Engineer: The target is a WD repeat-containing protein from Limnothrix, possibly just one domain of it: MGPKVPGGLANANERSVAILARTLLHQQGEFALILAHCNDPTVQRCATNRLREMLSLEVGCLQLPTSARSLLSPIQHLCHQHPPQALVVTGLETLEELDDLLVATNRAFNAFTHQFRFPIILWVNDRVVRHLARYAPDLKNRTPTSIRFFEQQPQPLASVLSN

The starting design is a 79-residue minibinder: QPQFYFYYPLSKNKDAIEESIRQNILAFAKENGLDAEEAEAEFEKEKAKMTEEQKENFPDYIFSAFEKYFAEFAKKQKQ

Co-folded model of the target and the binder:
């Protein structure tokens, strides 16, 4: 429709951020698991910054170490003293033992629904989505909300070969 | 094995993010019997080294540095 918005996100990704923000607002006060599906780390970062600009909610960010093997335990620890209104989880694509974490999360999913009263966004790429389907099928089937973010072309390379 | 992770506000206030990360580092050090004063000094040292581009990605840069720092420190403690 119109030209790209200056500041780094194409219109399709701006629409995805808006959907994510509305989803977080609608899910306030209750547990929900939301997949933010993105293969472009720059788009993920821009979208996260844009989300921060759009919301007045208290949103926490949990950055997982490469050695993480559990999602439930760190969320319990960090949220015990001061639970956020929403949580963004990053780092799943970096895990050395992603499959073990996914199996454990699938087993513990009922604990999530009982213990947390806020939405949780998982930033995921194609690989993490594939492994979710294989190792956490119950979790995947119970997360109906998946919001897709699209790769943005790198800035067009100026041709060093001119006519 | 103890796991080192960051929990910080998704906030426009960069000082709030930085302070949350400082407290994550200090708490991890204290919980694991490591020297919190050394960890704090290392935090200030890493901050002083940052380029402007790295400052725009403060959590990622500091996280990478401290994941390595604590892994090396744990090796020395095992002897």
């Amino acid at each position: 429709m119109g030209p790209k918005v200056p500041g780094g996100l194409a219109n399709a990704n701006e629409r995805s951020v808006a959907i994510l923000a509305r989803t977080l607002l609608h899910q306030q006060g209750e547990f929900a698991l939301i997949l933010a599906h993105c293969n472009d780390p720059t788009v993920q970062r821009c979208a996260t910054n844009r989300l921060r600009e759009m919301l007045s909610l208290e949103v926490g960010c949990l950055q997982l170490p490469t050695s993480a093997r559990s999602l439930l335990s760190p969320i319990q620890h960090l949220c015990h003293q001061h639970p956020p209104q929403a949580l963004v989880v990053t780092g799943l694509e970096t895990l050395e033992e992603l499959d073990d974490l996914l199996v454990a999360t699938n087993r513990a999913f009922n604990a999530f629904t009982h213990q947390f009263r806020f939405p949780i966004i998982l930033w995921v790429n194609d690989r993490v989505v594939r492994h979710l389907a294989r190792y956490a099928p119950d979790l995947k089937n119970r997360t109906p909300t998946s919001i897709r973010f699209f790769e943005q072309q790198p800035q067009p390379l100026a041709s060093v070969l001119s006519n | 094995q103890p796991q080192f992770y960051f929990y910080y506000p998704l906030s426009k206030n960069k000082d709030a993010i930085e302070e949350s990360i400082r407290q994550n580092i200090l708490a991890f050090a204290k919980e694991n019997g490591l020297d919190a004063e050394e960890a704090e000094a290392e935090f200030e040292k890493e901050k002083a080294k940052m380029t402007e581009e790295q400052k725009e990605n403060f959590p990622d840069y500091i996280f990478s540095a401290f994941e390595k720092y604590f892994a090396e420190f744990a090796k020395k403690q095992k002897q």

Analyst: Every structure and binding outcome here is predicted, and none is measured.

Engineer: What does Pro2Leu do to the starting design?

Analyst: The binder's Pro2 sits in a loop with no steady hold on the target. Predicted binding is unchanged. Leucine only grazes the target's Ser67, probably too lightly to matter, so the starting design remains the incumbent.

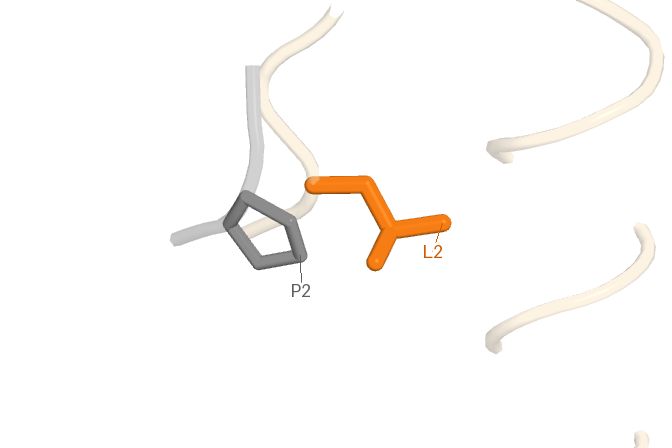
Pro2Leu, with no target residue close enough to draw; close-ups show the old side chain in gray, the new one in orange and target residues in blue. Here and below, any dashes link polar atoms that lie close in one sampled model; the text counts only contacts that most of the models share.

Engineer: How about Asn57Asp?

Analyst: Asn57, in a binder loop, brushes Arg45 on a target helix. The mutant ranks about the same. Aspartate packs against Arg45, a reasonable pairing of charges, but the closer contact brings no evident gain and is not kept.

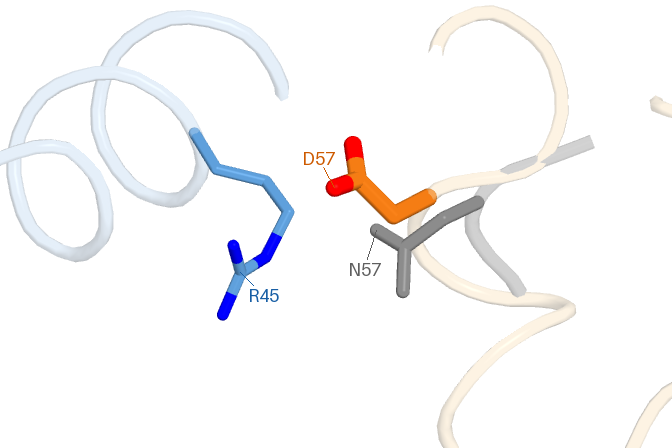
Asn57Asp beside the target's Arg45.

Engineer: What happens with Leu34Ile?

Analyst: Leu34 is a binder loop residue without a steady target contact. The predicted effect is neutral. Isoleucine makes no steady contact either, although the binder's Asn57 now packs on the target's Arg45. The incumbent stays.

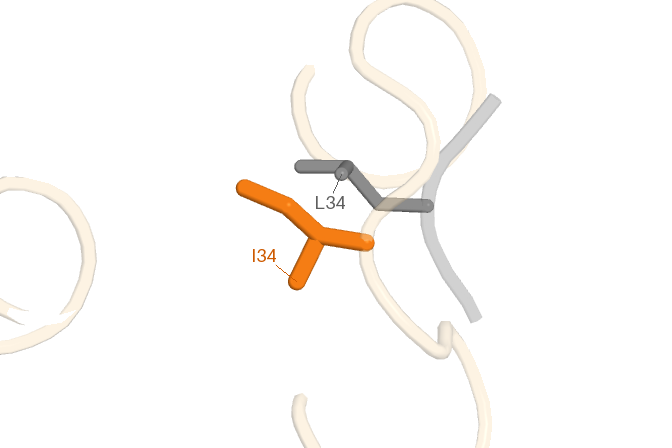
Leu34Ile, with no target residue near enough to be drawn.

Engineer: And Tyr7Arg, in the binder's first strand?

Analyst: Tyr7 lies against the target's Gly60, Cys61, Leu78 and Leu87. Predicted binding is sharply reduced. Arginine packs on the target's Leu78 and His82 and hydrogen-bonds to their backbones, but leaves Gly60, Cys61 and Leu87. The binder's Asp60 also loses its hydrogen bond to the target's Gln63. A flexible, charged side chain probably covers this largely nonpolar patch less well than a ring.

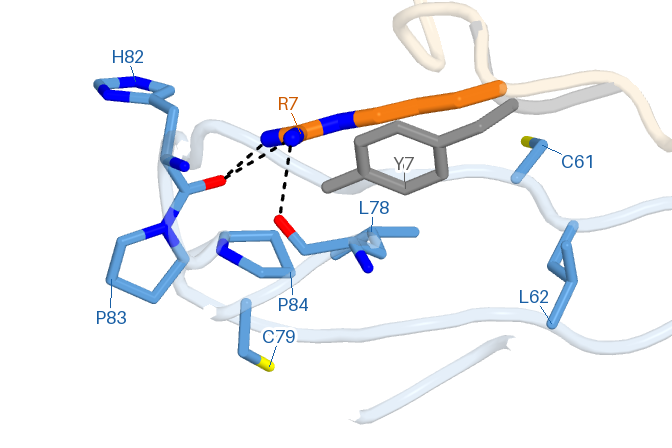
Tyr7Arg among target residues including Cys61, Leu62, Leu78 and His82.

Engineer: What about Tyr5Phe/Asn57Glu?

Analyst: The binder's loop residue Tyr5 rests on the target's Leu62 and Pro74, while Asn57 lightly touches its Arg45. Together, the replacements leave predicted binding essentially unchanged. Phenylalanine keeps both contacts and adds the target's His77, and glutamate forms a salt bridge with Arg45. The tyrosine hydroxyl seems dispensable, and water may compete with the salt bridge. Neither replacement is carried forward.

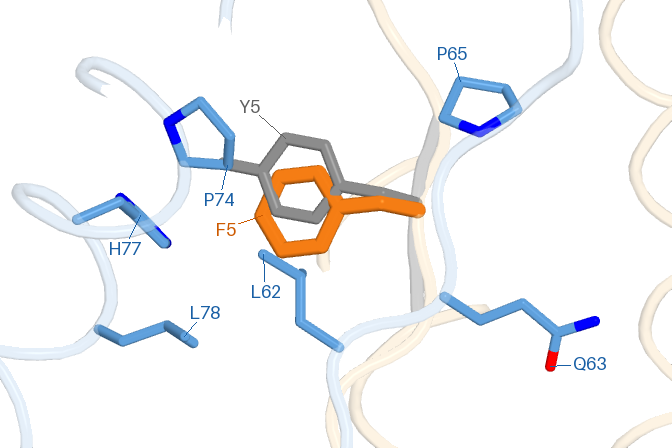
Tyr5Phe with nearby target residues including Leu62, Pro74 and His77.

Engineer: How does Pro59Thr/Phe63Tyr fare?

Analyst: Both sit in the binder's fourth helix. Pro59 skims the target's Gln63, and Phe63 packs along its Gln63, Leu64 and Pro65. The pair is computed to be strongly unfavorable. No reliable bound arrangement emerges, so there are no new contacts to interpret, and this mutant cannot separate the two replacements.

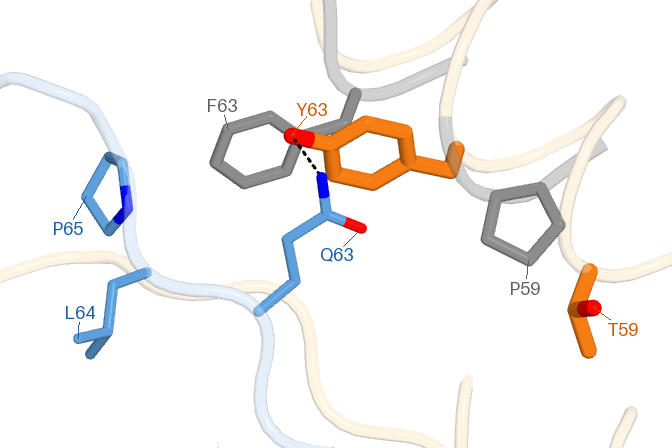
Pro59Thr/Phe63Tyr near the target's Gln63, Leu64 and Pro65.

Engineer: What if the pairing is Ser11Gln/Phe63Tyr?

Analyst: Ser11, in a binder loop, has only a glancing contact with the target's Arg52, and Phe63 covers the target stretch from Gln63 to Pro65. This mutant ranks far worse, and the binder cannot be placed with confidence. Suspicion falls on the tyrosine shared with the previous mutant, but each partner replacement could contribute.

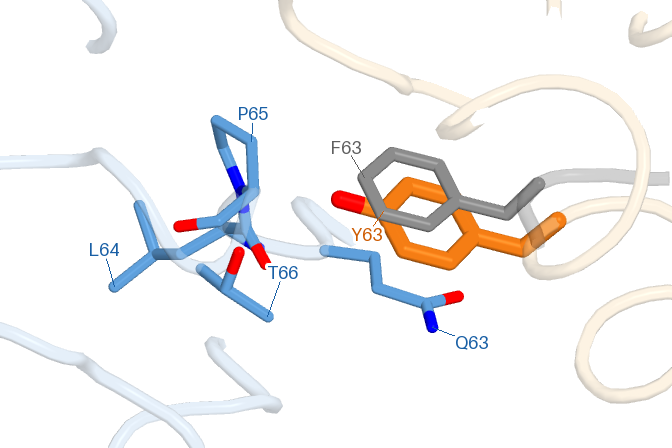
Phe63Tyr beside the target's Gln63, Leu64, Pro65 and Thr66.

Engineer: What comes of Tyr7Trp/Glu67Ile?

Analyst: Tyr7 covers the patch around the target's Cys61 and Leu78. Glu67, in the binder's fourth helix, packs on the target's Pro65 and hydrogen-bonds to both the backbone and side chain of Thr66. The predicted effect is strongly negative, with no dependable model of the complex. Tryptophan may be too bulky, and isoleucine's side chain cannot hydrogen-bond, but either could be responsible.

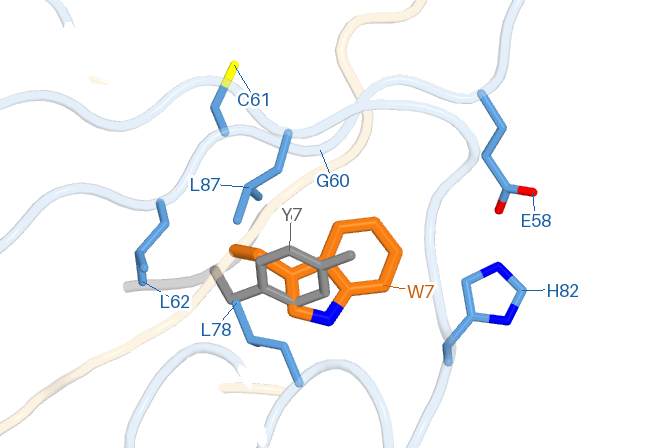
Tyr7Trp with target residues including Gly60, Cys61, Leu78 and Leu87.

Engineer: And Phe63Tyr by itself?

Analyst: The original ring contacts the target's Gln63, Leu64 and Pro65. Adding the hydroxyl is predicted to impair binding, though less severely than either double mutant containing it. Tyrosine keeps Gln63 and Pro65 and gains a hydrogen bond to the target's Thr66 backbone, but loses Leu64. The new bond apparently fails to repay the altered packing.

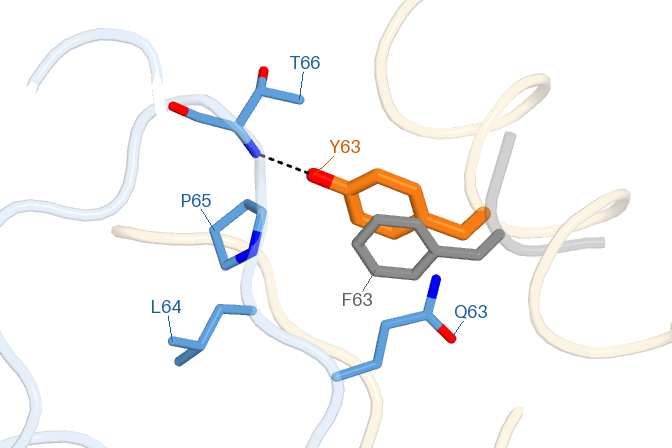
Phe63Tyr against the target's Gln63, Leu64, Pro65 and Thr66.

Engineer: What does Phe58Leu/Glu67Gln do?

Analyst: Both belong to the binder's fourth helix. Phe58 has no steady target contact, whereas Glu67 engages the target's Pro65 and Thr66. Predicted binding is improved, and this mutant becomes the incumbent. Leu58 likewise makes no steady contact. Gln67 keeps the Pro65 packing and the bond to Thr66's backbone, dropping the one to its side chain, and the binder's Asn57 packs on the target's Arg45. A neutral amide may be cheaper to shield from water than a carboxylate, though Leu58 could also help from within the binder.

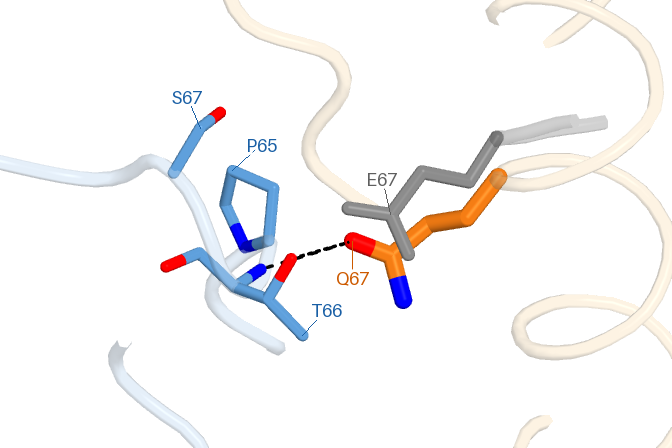
Glu67Gln beside the target's Pro65, Thr66 and Ser67.

Engineer: From that incumbent, what about Pro2Leu/Gln67Glu?

Analyst: Pro2 has no steady partner, and Gln67 holds the target's Pro65 and Thr66 backbone. The mutant ranks far worse. Leu2 grazes the target's Ser67, and Glu67 regains the bond to Thr66's side chain, while the binder's Asp60 loses its bond to the target's Gln63. Since Pro2Leu was neutral earlier, this points toward a preference for glutamine at 67, without isolating it.

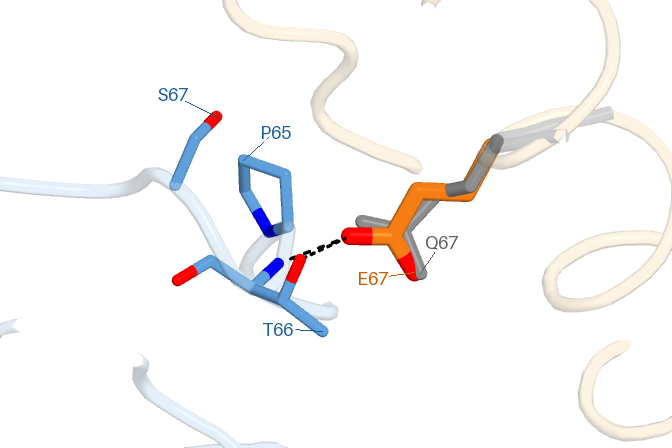
Gln67Glu next to the target's Pro65, Thr66 and Ser67.

Engineer: How does Gln3Trp/Tyr7Leu compare?

Analyst: The binder's loop residue Gln3 lightly touches the target's Pro65, Ser67 and Ala68. In the incumbent, Tyr7 spans the target's Gly60, Cys61, Leu62, Leu78 and Leu87. Predicted binding is greatly reduced. Trp3 settles on the target's Ser73, Pro74 and His77, while Leu7 retains only Leu78. The binder's Tyr5 also trades packing on the target's Leu64 and Pro65 for a hydrogen bond to His77. Leucine may be too small for its patch, or tryptophan may pull the loop aside.

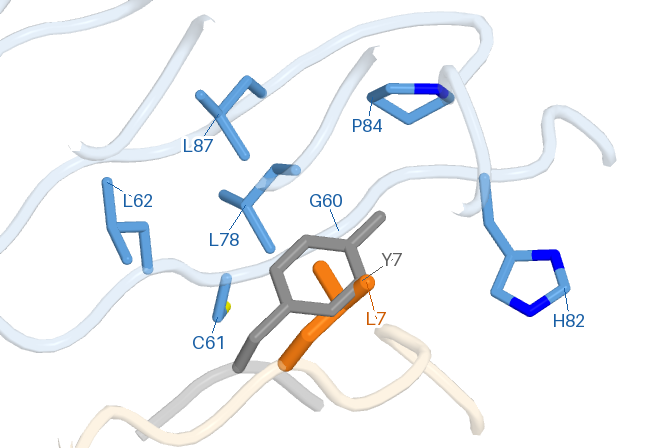
Tyr7Leu among target residues including Gly60, Cys61, Leu78 and Leu87.

Engineer: And Leu10Met/Phe63Met?

Analyst: Leu10, just past the binder's first strand, nestles among the target's Thr48, Arg52, Val59 and Cys61, with a backbone hydrogen bond to Val59. Phe63 lies along the target's Gln63 to Pro65. The combination is computed to be highly unfavorable. Met10 keeps the backbone bond and reaches the target's Leu51 and Val88, but gives up Cys61. Met63 touches only Gln63, and the binder's Asp60 and Gln67 lose their hydrogen bonds to the target. Losing the flat ring is a plausible cause, though Met10 may share the blame.

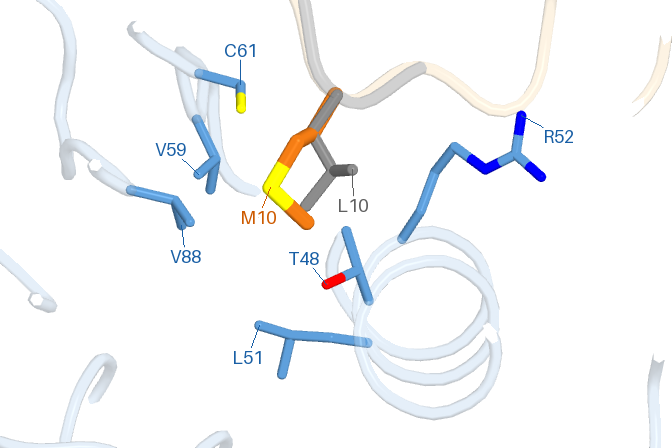
Leu10Met with target residues including Thr48, Leu51, Arg52, Val59 and Val88.

Engineer: What is the effect of Pro9Leu?

Analyst: Pro9, in the binder's first strand, makes only faint contact with the target's Val59. The replacement is predicted to impair binding severely, and no convincing bound position is found. So light a contact does not explain the loss. Proline's constrained backbone may help position its neighbours Tyr8 and Leu10, which both hydrogen-bond to the target's strand.

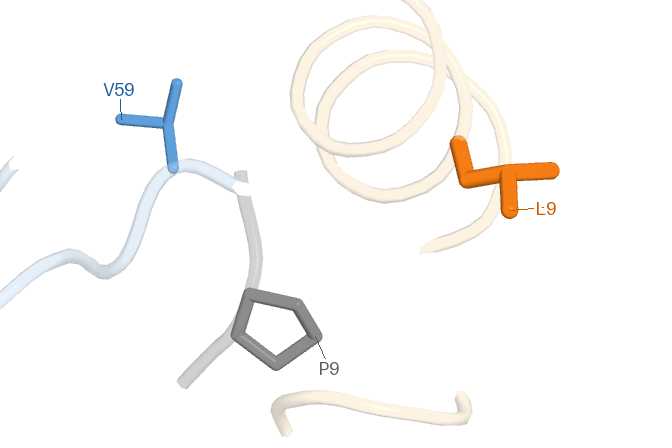
Pro9Leu, laid onto the earlier design's pose, beside the target's Val59.

Engineer: What does Leu34Ile do in the present incumbent?

Analyst: Leu34 still has no steady target contact, but the binder now carries Leu58 and Gln67. Here the predicted effect is positive, and the mutant becomes the incumbent. Ile34 has no steady contact either. Elsewhere, the binder's Phe6 gains packing on the target's Gln63, while Asp60 loses its bond to that residue. These contacts do not clearly explain the gain. It may be an indirect effect that depends on the background, since the same replacement was neutral before.

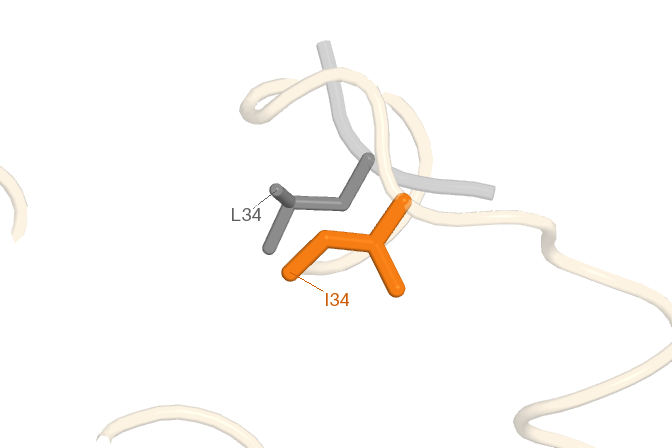
Leu34Ile, with no target residue within drawing range.

Engineer: How about Tyr7Phe/Leu10Glu?

Analyst: Tyr7 covers the patch between the target's Cys61 and Leu78, and Leu10 sits among its Thr48, Arg52, Val59 and Cys61. This mutant ranks far worse, with no trustworthy placement of the binder. Removing a hydroxyl is chemically milder than putting a charge where leucine packs, so glutamate is the likelier culprit, but the pair cannot establish that.

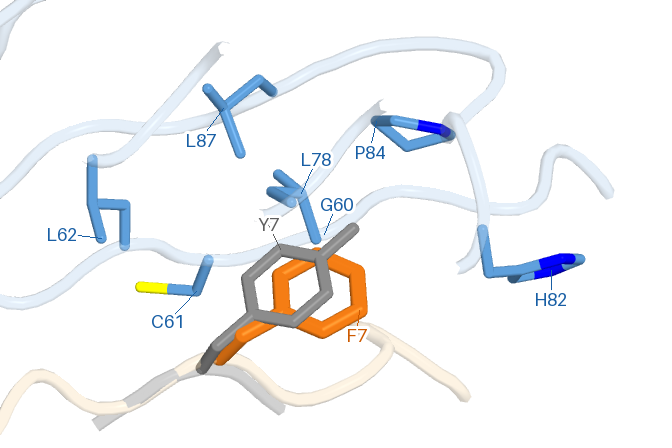
Tyr7Phe amid target residues including Gly60, Cys61, Leu78 and His82.

Engineer: And Pro9Arg?

Analyst: The binder's proline just brushes the target's Val59. Predicted binding is strongly reduced. Arginine forms a salt bridge with the target's Glu58, and the binder's Gln3 and Glu31 gain hydrogen bonds. However, packing is lost between binder Tyr7 and target Leu62, between Asn57 and Arg45, and between Gln67 and Pro65. Together with Pro9Leu, this suggests that proline's backbone shape matters more than an added side-chain contact.

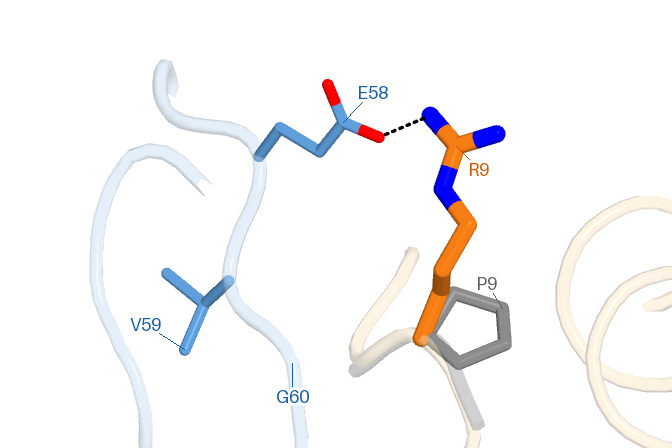
Pro9Arg near the target's Glu58, Val59 and Gly60.

Engineer: What does Leu10Glu do alone?

Analyst: Leu10 packs between the target's helix, at Thr48 and Arg52, and its strand, at Val59 and Cys61. The predicted effect is strongly negative, and the bound arrangement is again uncertain. Even with Arg52 nearby, this site seems to need nonpolar packing rather than a carboxylate. Glutamate alone could account for the Tyr7Phe/Leu10Glu result, leaving the effect of Tyr7Phe unknown.

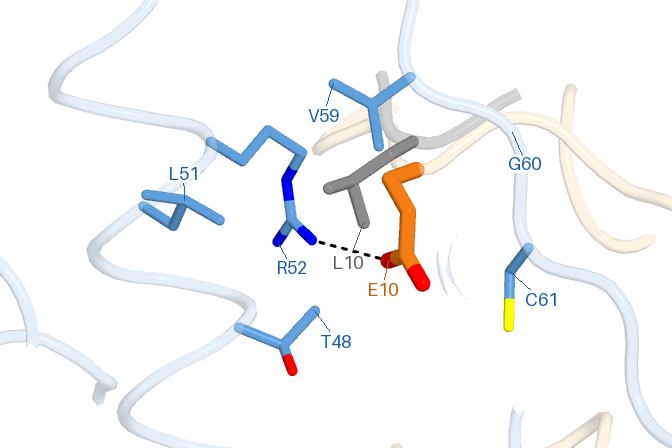
Leu10Glu among target residues including Thr48, Arg52, Val59 and Cys61.

Engineer: Which design comes out best overall?

Analyst: The one carrying Leu34Ile/Phe58Leu/Glu67Gln, which ranks better than the start and has a confidently predicted interface: QPQFYFYYPLSKNKDAIEESIRQNILAFAKENGIDAEEAEAEFEKEKAKMTEEQKENLPDYIFSAFQKYFAEFAKKQKQ

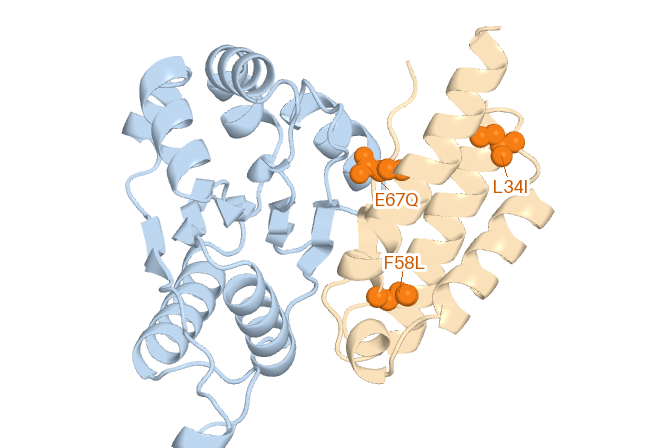
The final complex, with the target in pale blue, the binder in pale orange and the side chains that differ from the start as orange spheres.

Engineer: So what does this target want from a binder?

Analyst: The predictions favor a binder strand paired with the target's strand, through backbone hydrogen bonds from Phe6, Tyr8 and Leu10 to the target's Gln63, Cys61 and Val59, respectively. Along that segment they favor an aromatic ring at 5 against the target's Leu62 and Pro74, tyrosine at 7 over its Cys61 and Leu78 patch, proline at 9, and leucine at 10 between its helix and strand.

In the binder's fourth helix, they favor phenylalanine at 63 along the target's Gln63 to Pro65, and probably neutral glutamine at 67 against its Pro65 and Thr66. Ile34 and Leu58 accompany these without steady target contacts, and only Ile34's benefit is isolated.

The predictions argue against charges at binder positions 7 and 10, replacing Pro9, and adding a hydroxyl at 63. Above all, they disfavor giving up existing packing for a new hydrogen bond or salt bridge.